Antibody Fv design against a DUF1902 domain-containing protein

The target is a DUF1902 domain-containing protein from Campylobacterales.

Target sequence, possibly a single domain: MPAIFTANVEESDNDTWVIRLTDTEDTRQVICKDMDDFSKQLALMSEDYGSDIEVQWSKDDDVTDEHFYELHQQMAKIKEDLDLDD

Starting Fv, numbered sequentially along each chain: VH: QVQLVESGGGVVRPGRSLRLSCAASGFKFSAKDMNWVRQAPGKGLEWVAYISSKGRNKYYRDSVKGRFTISRDDSKNTLYLQMNSLRTEDTAVYYCARQSVEFISWGSYAIYLDVWGLGTTVTVSS VL: DIVMTQSPLSLSVTPGEPASISCRSSQSVKDSDGVTFLDWYLQKPGHSPQLLIYLVSNRFSGVPDRFSGSGSGTEYTLKISRVEAEDVGVYYCMQLLQHPYTFGQGTKLEIK

Predicted complex (target, then binder):
């Protein structure tokens, strides 16, 4: 059974957004400023689980569609950079 | 209850102007991209215009570009379509439609038009 | 512009029998991540359109499981396994890959 993390996107000050990353096993929680920060924090929080993890995404009702697209642009950039380095 | 209600339609002569309104309720209007879609009598659906949630991006079908302007006032939860230089081929029922997004997987998401208004009728005739 | 072409434009079905509606796109509606932006909408007589299926095959909330979507490349199909009287109306496919968003011409479903 994978360890379940939740990642909730939230509006923040000054037309920005953050990701609230939560380990559902022990309720540890961190606020990630972007997808690079998310990747780092997830790696740190999941060290003891190895690769047997699952991330469940959600967003608050007030998260704008434009911020939702920005998140996905960052996700695509990370995936593309890994493909180039690999 | 999630709802969209259009108003401002009517009968006008070619070359005149109309402003359509779409009143939103029951959801966070400021978070959502919005669309206008029209339907000429006895015809199919035709996309007209799009505005992003922050109003930064607007797109129009070619046949209305330069004549129609989409806008939004988030303090009033209202979407607008200003229609100038109206032509007989603009005769249609005009719907506003909410665009929604959903997570699928890493880097992948869905877009769909999940809430539609009741429509308002615009008739352009001489 | 991406042209969406539906067939048939009209069909008449005995209640309880299946129905199948085709939609063809003039070019791919798949993005660089492999997601295919193809929706199906139903407009019942005298009503506004309503979403049935998004991303080719995903049923929207509250849509009965007798509706299913499939397809790949440029060919897509909406199937109704057992047509009911409430299914009467006009069915539209729509691409949302790029602006301008475009609809098919519509397929009118009637009951015999």
């Amino acid at each position: 059974m994978p360890a379940i993390f939740t990642a909730n996107v939230e509006e923040s000050d000054n037309d920005t957004w953050v990701i609230r990353l939560t380990d559902t096993e022990d309720t540890r929680q961190v606020i990630c400023k972007d997808m690079d920060d998310f990747s780092k924090q997830l790696a740190l929080m999941s060290e003891d689980y190895g690769s047997d993890i699952e991330v469940q995404w959600s967003k608050d009702d007030d998260v704008t569609d434009e911020h939702f697209y920005e998140l996905h642009q960052q996700m695509a950039k990370i995936k593309e950079d890994l493909d180039l380095d690999d | 209850q999630v709802q969209l209600v259009e108003s401002g339609g009517g009968v006008v002569r070619p070359g005149r102007s109309l402003r359509l309104s779409c009143a939103a309720s029951g959801f966070k209007f400021s978070a959502k991209d919005m669309n206008w879609v029209r339907q000429a009598p006895g015809k199919g659906l035709e996309w007209v215009a799009y505005i992003s949630s922050k109003g930064r991006n607007k797109y129009y079908r070619d046949s209305v570009k330069g004549r129609f302007t989409i806008s939004r006032d988030d303090s009033k939860n209202t979407l607008y379509l200003q229609m100038n230089s109206l032509r007989t081929e603009d005769t249609a029922v005009y719907y506003c439609a909410r665009q929604s997004v959903e997570f699928i997987s890493w880097g992948s998401y869905a877009i769909y038009l999940d809430v539609w208004g009741l429509g308002t009728t615009v008739t352009v005739s001489s | 512009d991406i042209v969406m072409t539906q067939s048939p434009l009209s069909l008449s079905v005995t209640p309880g029998e299946p129905a199948s509606i085709s939609c063809r796109s003039s070019q791919s509606v798949k993005d660089s991540d492999g997601v295919t932006f193809l929706d199906w909408y139903l407009q019942k007589p005298g009503h506004s359109p309503q979403l049935l299926i998004y991303l080719v095959s995903n049923r929207f909330s509250g849509v009965p499981d007798r509706f299913s979507g499939s397809g790949s490349g440029t060919e897509y199909t909406l199937k109704i396994s057992r047509v009911e009287a409430e299914d009467v109306g006009v069915y539209y496919c729509m691409q949302l890959l790029q602006h301008p968003y475009t609809f098919g011409q519509g397929t009118k479903l009637e009951i015999k």

All structures and rankings here come from computer predictions, not from measurements.

1. Q: Heavy-chain Phe103 in CDR-H3 rests against target Trp57, Ser58, Lys59, Phe68, Leu71 and His72, while heavy-chain Gly107 grazes target His72 and Met75. What follows from Phe103→Ser/Gly107→Tyr? A: The candidate ranks far lower than the start, which remains the working design. No reliable complex emerges. Losing a well-surrounded ring could be responsible, as could crowding from the tyrosine.

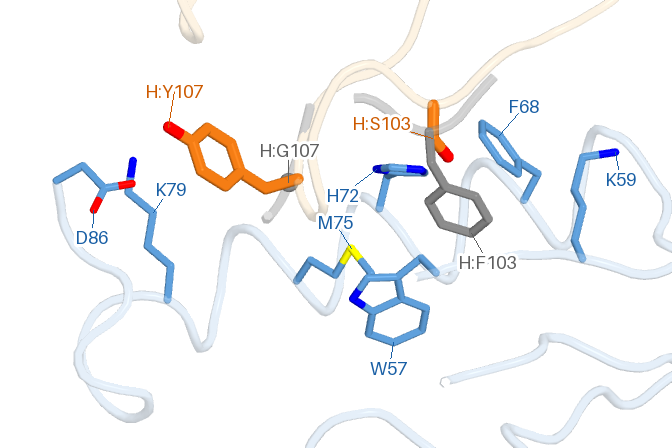
Heavy-chain Phe103→Ser/Gly107→Tyr, with old side chains gray, new ones orange, and target residues including Trp57, Phe68 and His72 blue. Throughout, dashed lines are the polar contacts of just the one model drawn; a bond that most other predictions lack is treated as absent in the text.

2. Q: Heavy-chain Lys32 in CDR-H1 lies near the like-charged target Lys59. Heavy-chain Lys54 in CDR-H2 forms a salt bridge with target Asp15 and touches Thr64 and Glu66. How does Lys32→His/Lys54→Gly fare? A: It ranks far lower, and its placement is uncertain. Losing the salt bridge may outweigh any relief from repulsion, though neither change is isolated.

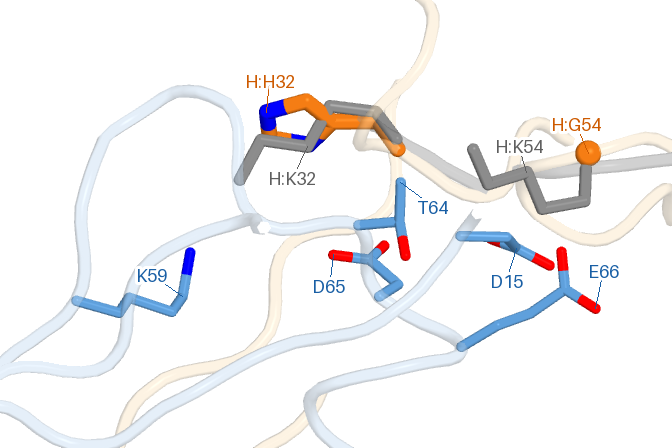
Heavy-chain Lys32→His/Lys54→Gly, overlaid on the earlier pose, with target Asp15, Lys59 and Glu66.

3. Q: Heavy-chain Val101 in CDR-H3 sits against target Asp65, Phe68 and Tyr69, whereas light-chain Val29 in CDR-L1 has no lasting target contact. What about Val101→Ile/Val29→Leu? A: The pair ranks far lower. Isoleucine touches the same residues and leucine stays off the target, so the contacts leave this drop unexplained.

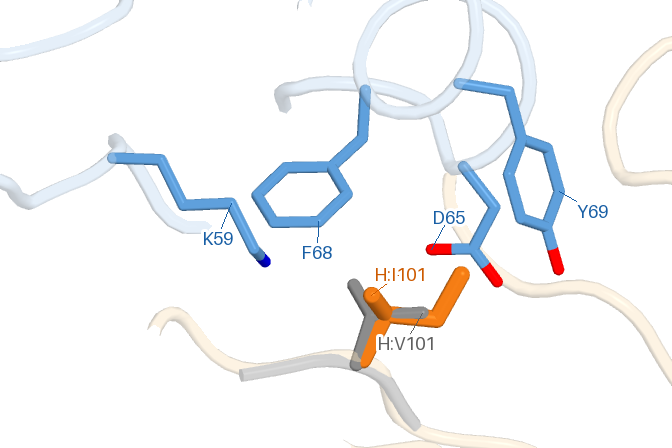
Heavy-chain Val101→Ile beside target Asp65, Phe68 and Tyr69.

4. Q: Heavy-chain Trp106 in CDR-H3 lies against target Met35, Met75 and Ile78, and hydrogen-bonds to the Met75 backbone. What does Trp106→Leu do? A: This candidate ranks lower. Leucine only brushes target Lys79. Although hydrophobic, it probably lacks the breadth to cover this helical patch as an aromatic ring can.

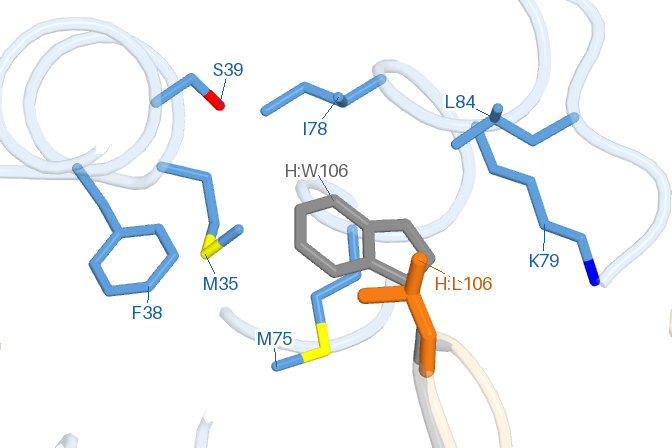
Heavy-chain Trp106→Leu with target Met35, Met75, Ile78 and Lys79.

5. Q: Heavy-chain Ala31 in CDR-H1 touches target Asp62 and shares a backbone-to-backbone hydrogen bond with target Asp65. Where does Ala31→Val land? A: Far lower in rank, with no dependable pose. With the backbones so close, there may be too little room for a branched side chain.

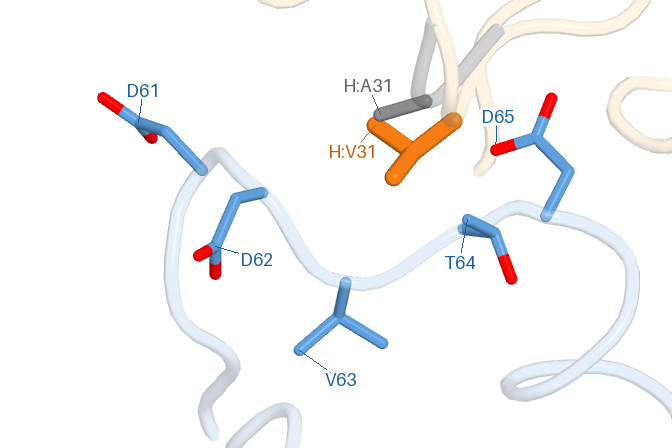
Heavy-chain Ala31→Val, overlaid on the earlier pose, with target Asp62 and Asp65.

6. Q: Heavy-chain Lys54 pairs with target Asp15 and contacts Thr64 and Glu66. What comes of Lys54→Arg? A: It ranks higher and becomes the working design. Arginine keeps those contacts and adds a salt bridge to target Glu11. Its longer reach and broad charged tip likely suit this cluster of acids.

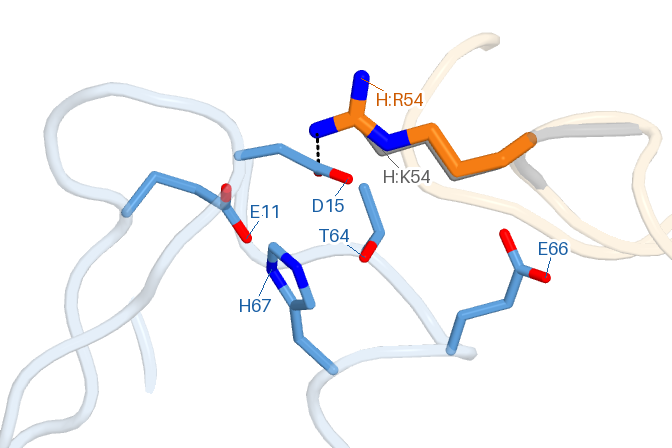
Heavy-chain Lys54→Arg among target Glu11, Asp15 and Glu66.

7. Q: Heavy-chain Arg54 now pairs with target Glu11 and Asp15, and its CDR-H2 neighbour Arg56 also pairs with Asp15. How does Arg54→Lys/Arg56→Lys compare? A: It ranks lower. Lys54 bridges to target Asp15 and Glu70 and hydrogen-bonds to His67, but misses Glu11, while Lys56 loses steady contact. Undoing the previous change may be enough to explain the result.

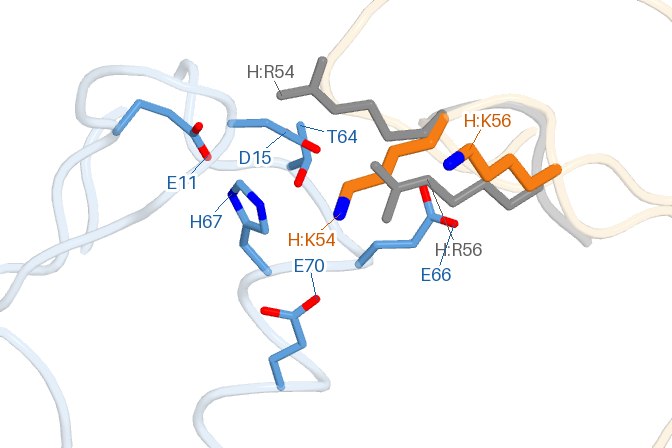
Heavy-chain Arg54→Lys/Arg56→Lys with target Glu11, Asp15, His67 and Glu70.

8. Q: Heavy-chain Val101 meets target Asp65, Phe68 and Tyr69, and heavy-chain Trp106 now covers target Met35, Phe38, Met75, Ile78 and Lys79. What happens with Val101→Pro/Trp106→Ile? A: The result ranks far lower. Proline keeps valine's partners, but isoleucine only skims target Trp57 and Met75, and heavy-chain Asp33 lets go of target Tyr69. Lost aromatic packing or a loop distorted by proline could each contribute.

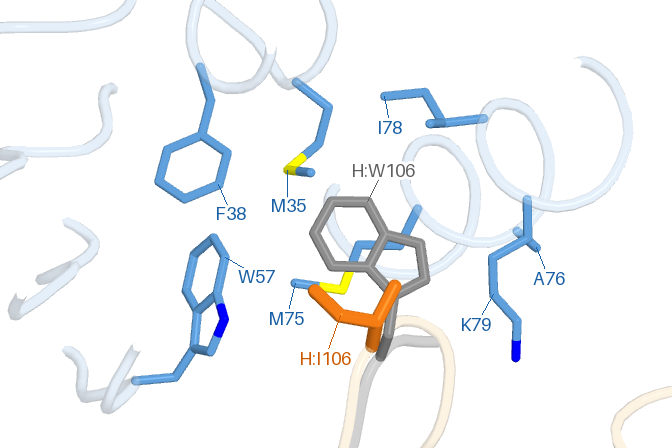
Heavy-chain Trp106→Ile with target Met35, Trp57 and Met75.

9. Q: In CDR-H3, heavy-chain Gly107 lightly touches target His72 and Met75, and heavy-chain Ser108 just reaches that histidine. What about Gly107→Lys/Ser108→Pro? A: This pair ranks far lower and cannot be placed with confidence. The original residues may matter for loop shape, since glycine permits unusual backbone angles and proline restricts them.

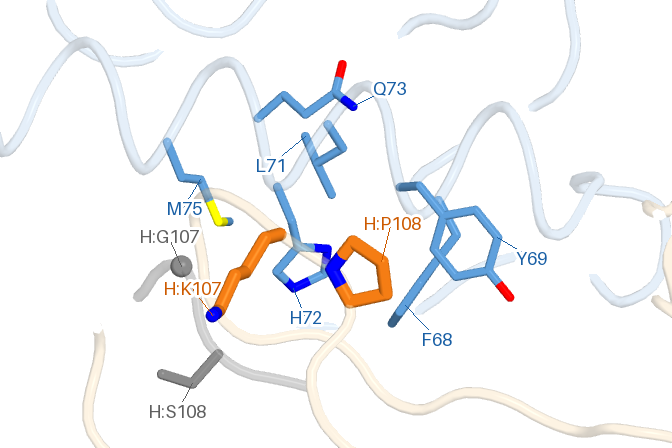
Heavy-chain Gly107→Lys/Ser108→Pro, overlaid on the earlier pose, with target His72 and Met75.

10. Q: Heavy-chain Asp33 in CDR-H1 and Gln99 in CDR-H3 both hydrogen-bond to target Tyr69, and Asp33 also sits against the like-charged target Asp65. How does Asp33→Trp/Gln99→Phe do? A: It ranks far lower. Tryptophan still touches Tyr69 and hydrogen-bonds to target Glu66, while phenylalanine hardly reaches Asp65. Neither hydrogen-bonds to Tyr69, and heavy-chain Val101 loses contact with it, suggesting that the added bulk disrupts a close polar fit.

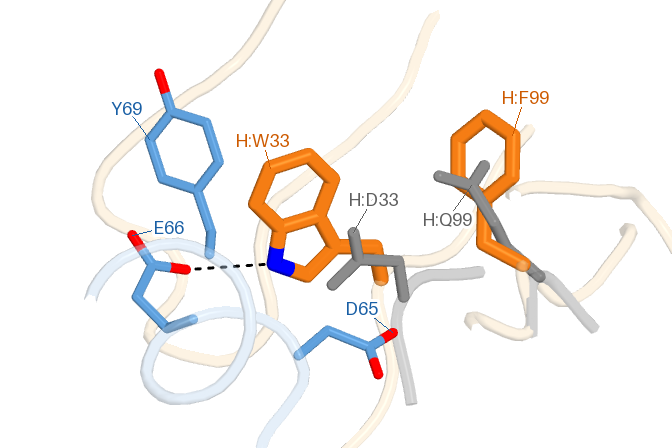
Heavy-chain Asp33→Trp/Gln99→Phe beside target Asp65, Glu66 and Tyr69.

11. Q: Heavy-chain Gln99 hydrogen-bonds to target Tyr69, and heavy-chain Trp106 covers the patch around target Met75. What follows from Gln99→Lys/Trp106→Phe? A: The candidate ranks higher, and both changes enter the working design. Lysine keeps the Tyr69 bond. Phenylalanine lies against target Met35, Met75, Ile78 and Lys79, with a backbone hydrogen bond to Lys79, which also gains a salt bridge from light-chain Asp33. Some CDR-H2 hydrogen bonds to target Glu66 disappear. A ring plausibly preserves the packing while lysine complements an acidic surface, but the credit cannot be divided.

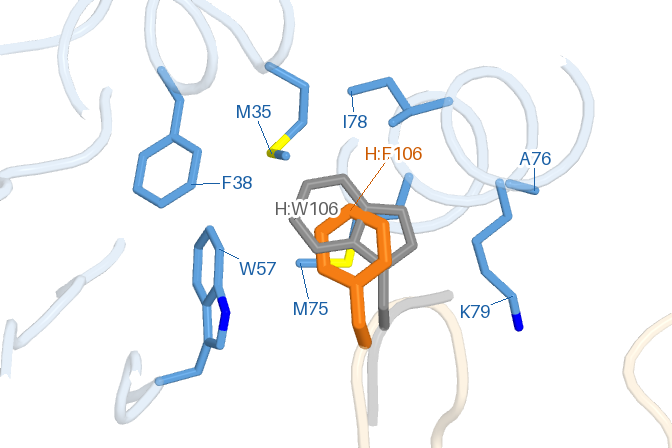
Heavy-chain Trp106→Phe with target Met35, Met75, Ile78 and Lys79.

12. Q: Heavy-chain Ser53 in CDR-H2 touches target Thr64 and hydrogen-bonds to the Glu66 backbone, while heavy-chain Phe106 occupies the target's Met75 patch. Where does Ser53→Ile/Phe106→Thr rank? A: Far lower. Isoleucine touches Thr64 and Glu66 without the hydrogen bond, and threonine makes no lasting contact. Losing either the hydroxyl at 53 or the ring at 106 could account for this.

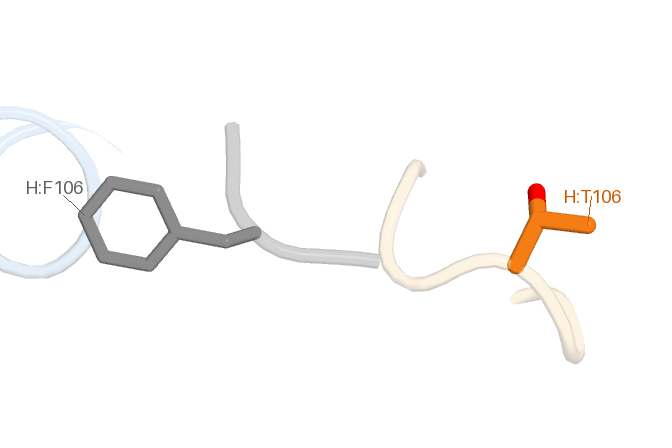
Heavy-chain Phe106→Thr, with the old binder overlaid on the new pose and no target residue near enough to draw.

13. Q: Heavy-chain Arg56 now forms salt bridges with target Asp15 and Glu66. What does Arg56→Ser do? A: The rank is about level, and the working design keeps arginine. Serine hydrogen-bonds to Glu66, and heavy-chain Ser53 and Arg54 regain hydrogen bonds to it, perhaps offsetting the lost charge pairs.

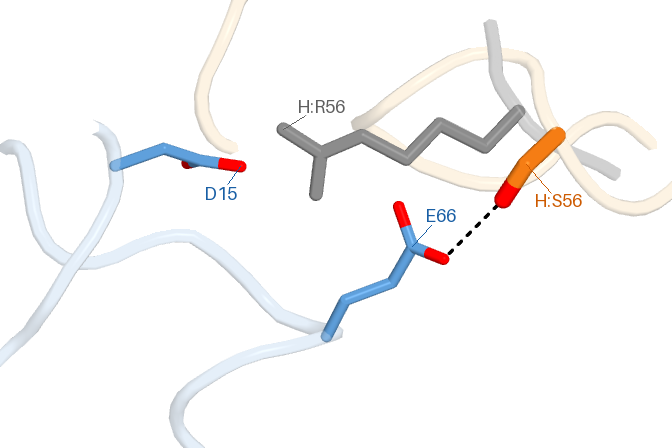
Heavy-chain Arg56→Ser with target Asp15 and Glu66.

14. Q: Heavy-chain Asp33 contacts target Asp65 and Tyr69, and heavy-chain Phe106 meets target Met35, Met75, Ile78 and Lys79. How does Asp33→Phe/Phe106→Ile fare? A: It ranks far lower, with no trustworthy arrangement of the complex. The likely costs are a lost hydrogen-bonding side chain at 33 and a lost ring at 106, in unknown proportion.

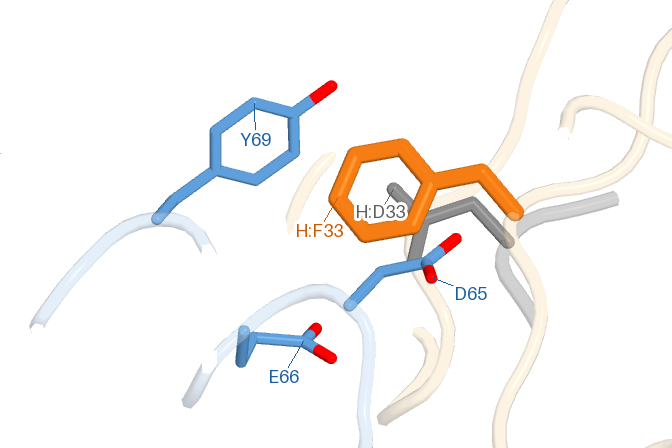
Heavy-chain Asp33→Phe with target Asp65, Glu66 and Tyr69.

15. Q: Heavy-chain Lys28 in CDR-H1 leans on target Asp61 and Asp62, and light-chain Asp33 in CDR-L1 forms a salt bridge with target Lys79. What comes of heavy-chain Lys28→Ile/light-chain Asp33→Gln? A: Ranking higher, this candidate becomes the working design. Isoleucine touches the same aspartates, and glutamine replaces the salt bridge with a hydrogen bond. Neither position seems to need a charge, though the contacts do not explain the gain.

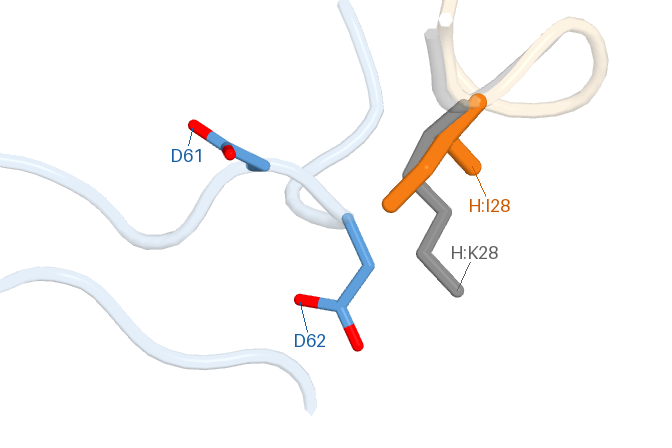
Heavy-chain Lys28→Ile beside target Asp61 and Asp62.

16. Q: Heavy-chain Phe103 sits between the target's Trp57 to Lys59 strand and its helical Phe68, Leu71 and His72. What happens with Phe103→Gln? A: The change ranks far lower and is not kept. Glutamine retains Trp57, Phe68 and His72 and hydrogen-bonds to the histidine, but loses Ser58, Lys59 and Leu71. A polar bond apparently cannot replace the ring's broad hydrophobic contact.

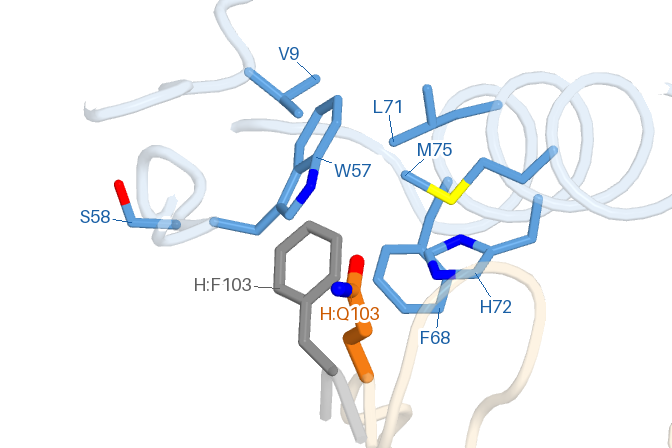
Heavy-chain Phe103→Gln among target Trp57, Phe68, Leu71 and His72.

The best design overall is candidate 15, which ranks far higher than the start and has a confidently predicted interface. It carries heavy-chain Lys28→Ile/Lys54→Arg/Gln99→Lys/Trp106→Phe and light-chain Asp33→Gln.

Final sequence: VH: QVQLVESGGGVVRPGRSLRLSCAASGFIFSAKDMNWVRQAPGKGLEWVAYISSRGRNKYYRDSVKGRFTISRDDSKNTLYLQMNSLRTEDTAVYYCARKSVEFISFGSYAIYLDVWGLGTTVTVSS VL: DIVMTQSPLSLSVTPGEPASISCRSSQSVKDSQGVTFLDWYLQKPGHSPQLLIYLVSNRFSGVPDRFSGSGSGTEYTLKISRVEAEDVGVYYCMQLLQHPYTFGQGTKLEIK

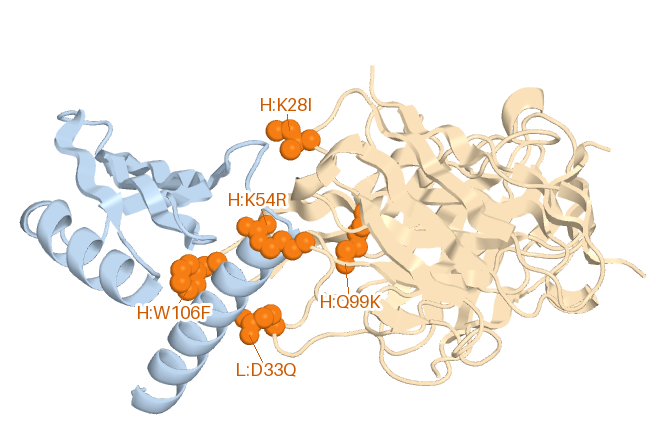
The whole final complex, with the target pale blue, the binder pale orange and side chains that differ from the start as orange spheres.

What does this target want from a binder? The predictions favor aromatic side chains in heavy-chain CDR-H3: phenylalanine at 103 beside target Trp57 and Phe68, and phenylalanine or tryptophan at 106 over target Met35, Met75 and Ile78. Heavy-chain Val101 and Tyr109 complete the packing around target Phe68 and Tyr69.

On the acidic side, they favor heavy-chain Arg54 near target Asp15, although its Glu11 bridge is absent from the final model. Heavy-chain position 56 accepts arginine or serine. The highest-ranked designs keep heavy-chain Ala31 small, Ser53 bonded to target Glu66, and polar Asp33 and Lys99 bonded to target Tyr69. Heavy-chain Ile28 and light-chain Gln33 are favored as a pair.

In the heavy chain, the predictions argue against a polar residue at 103, a non-aromatic one at 106 and branching at 31. Less certainly, because these changes come only in pairs, they also disfavor rings at 33 and 99 and replacing Val101, Gly107 or Ser108.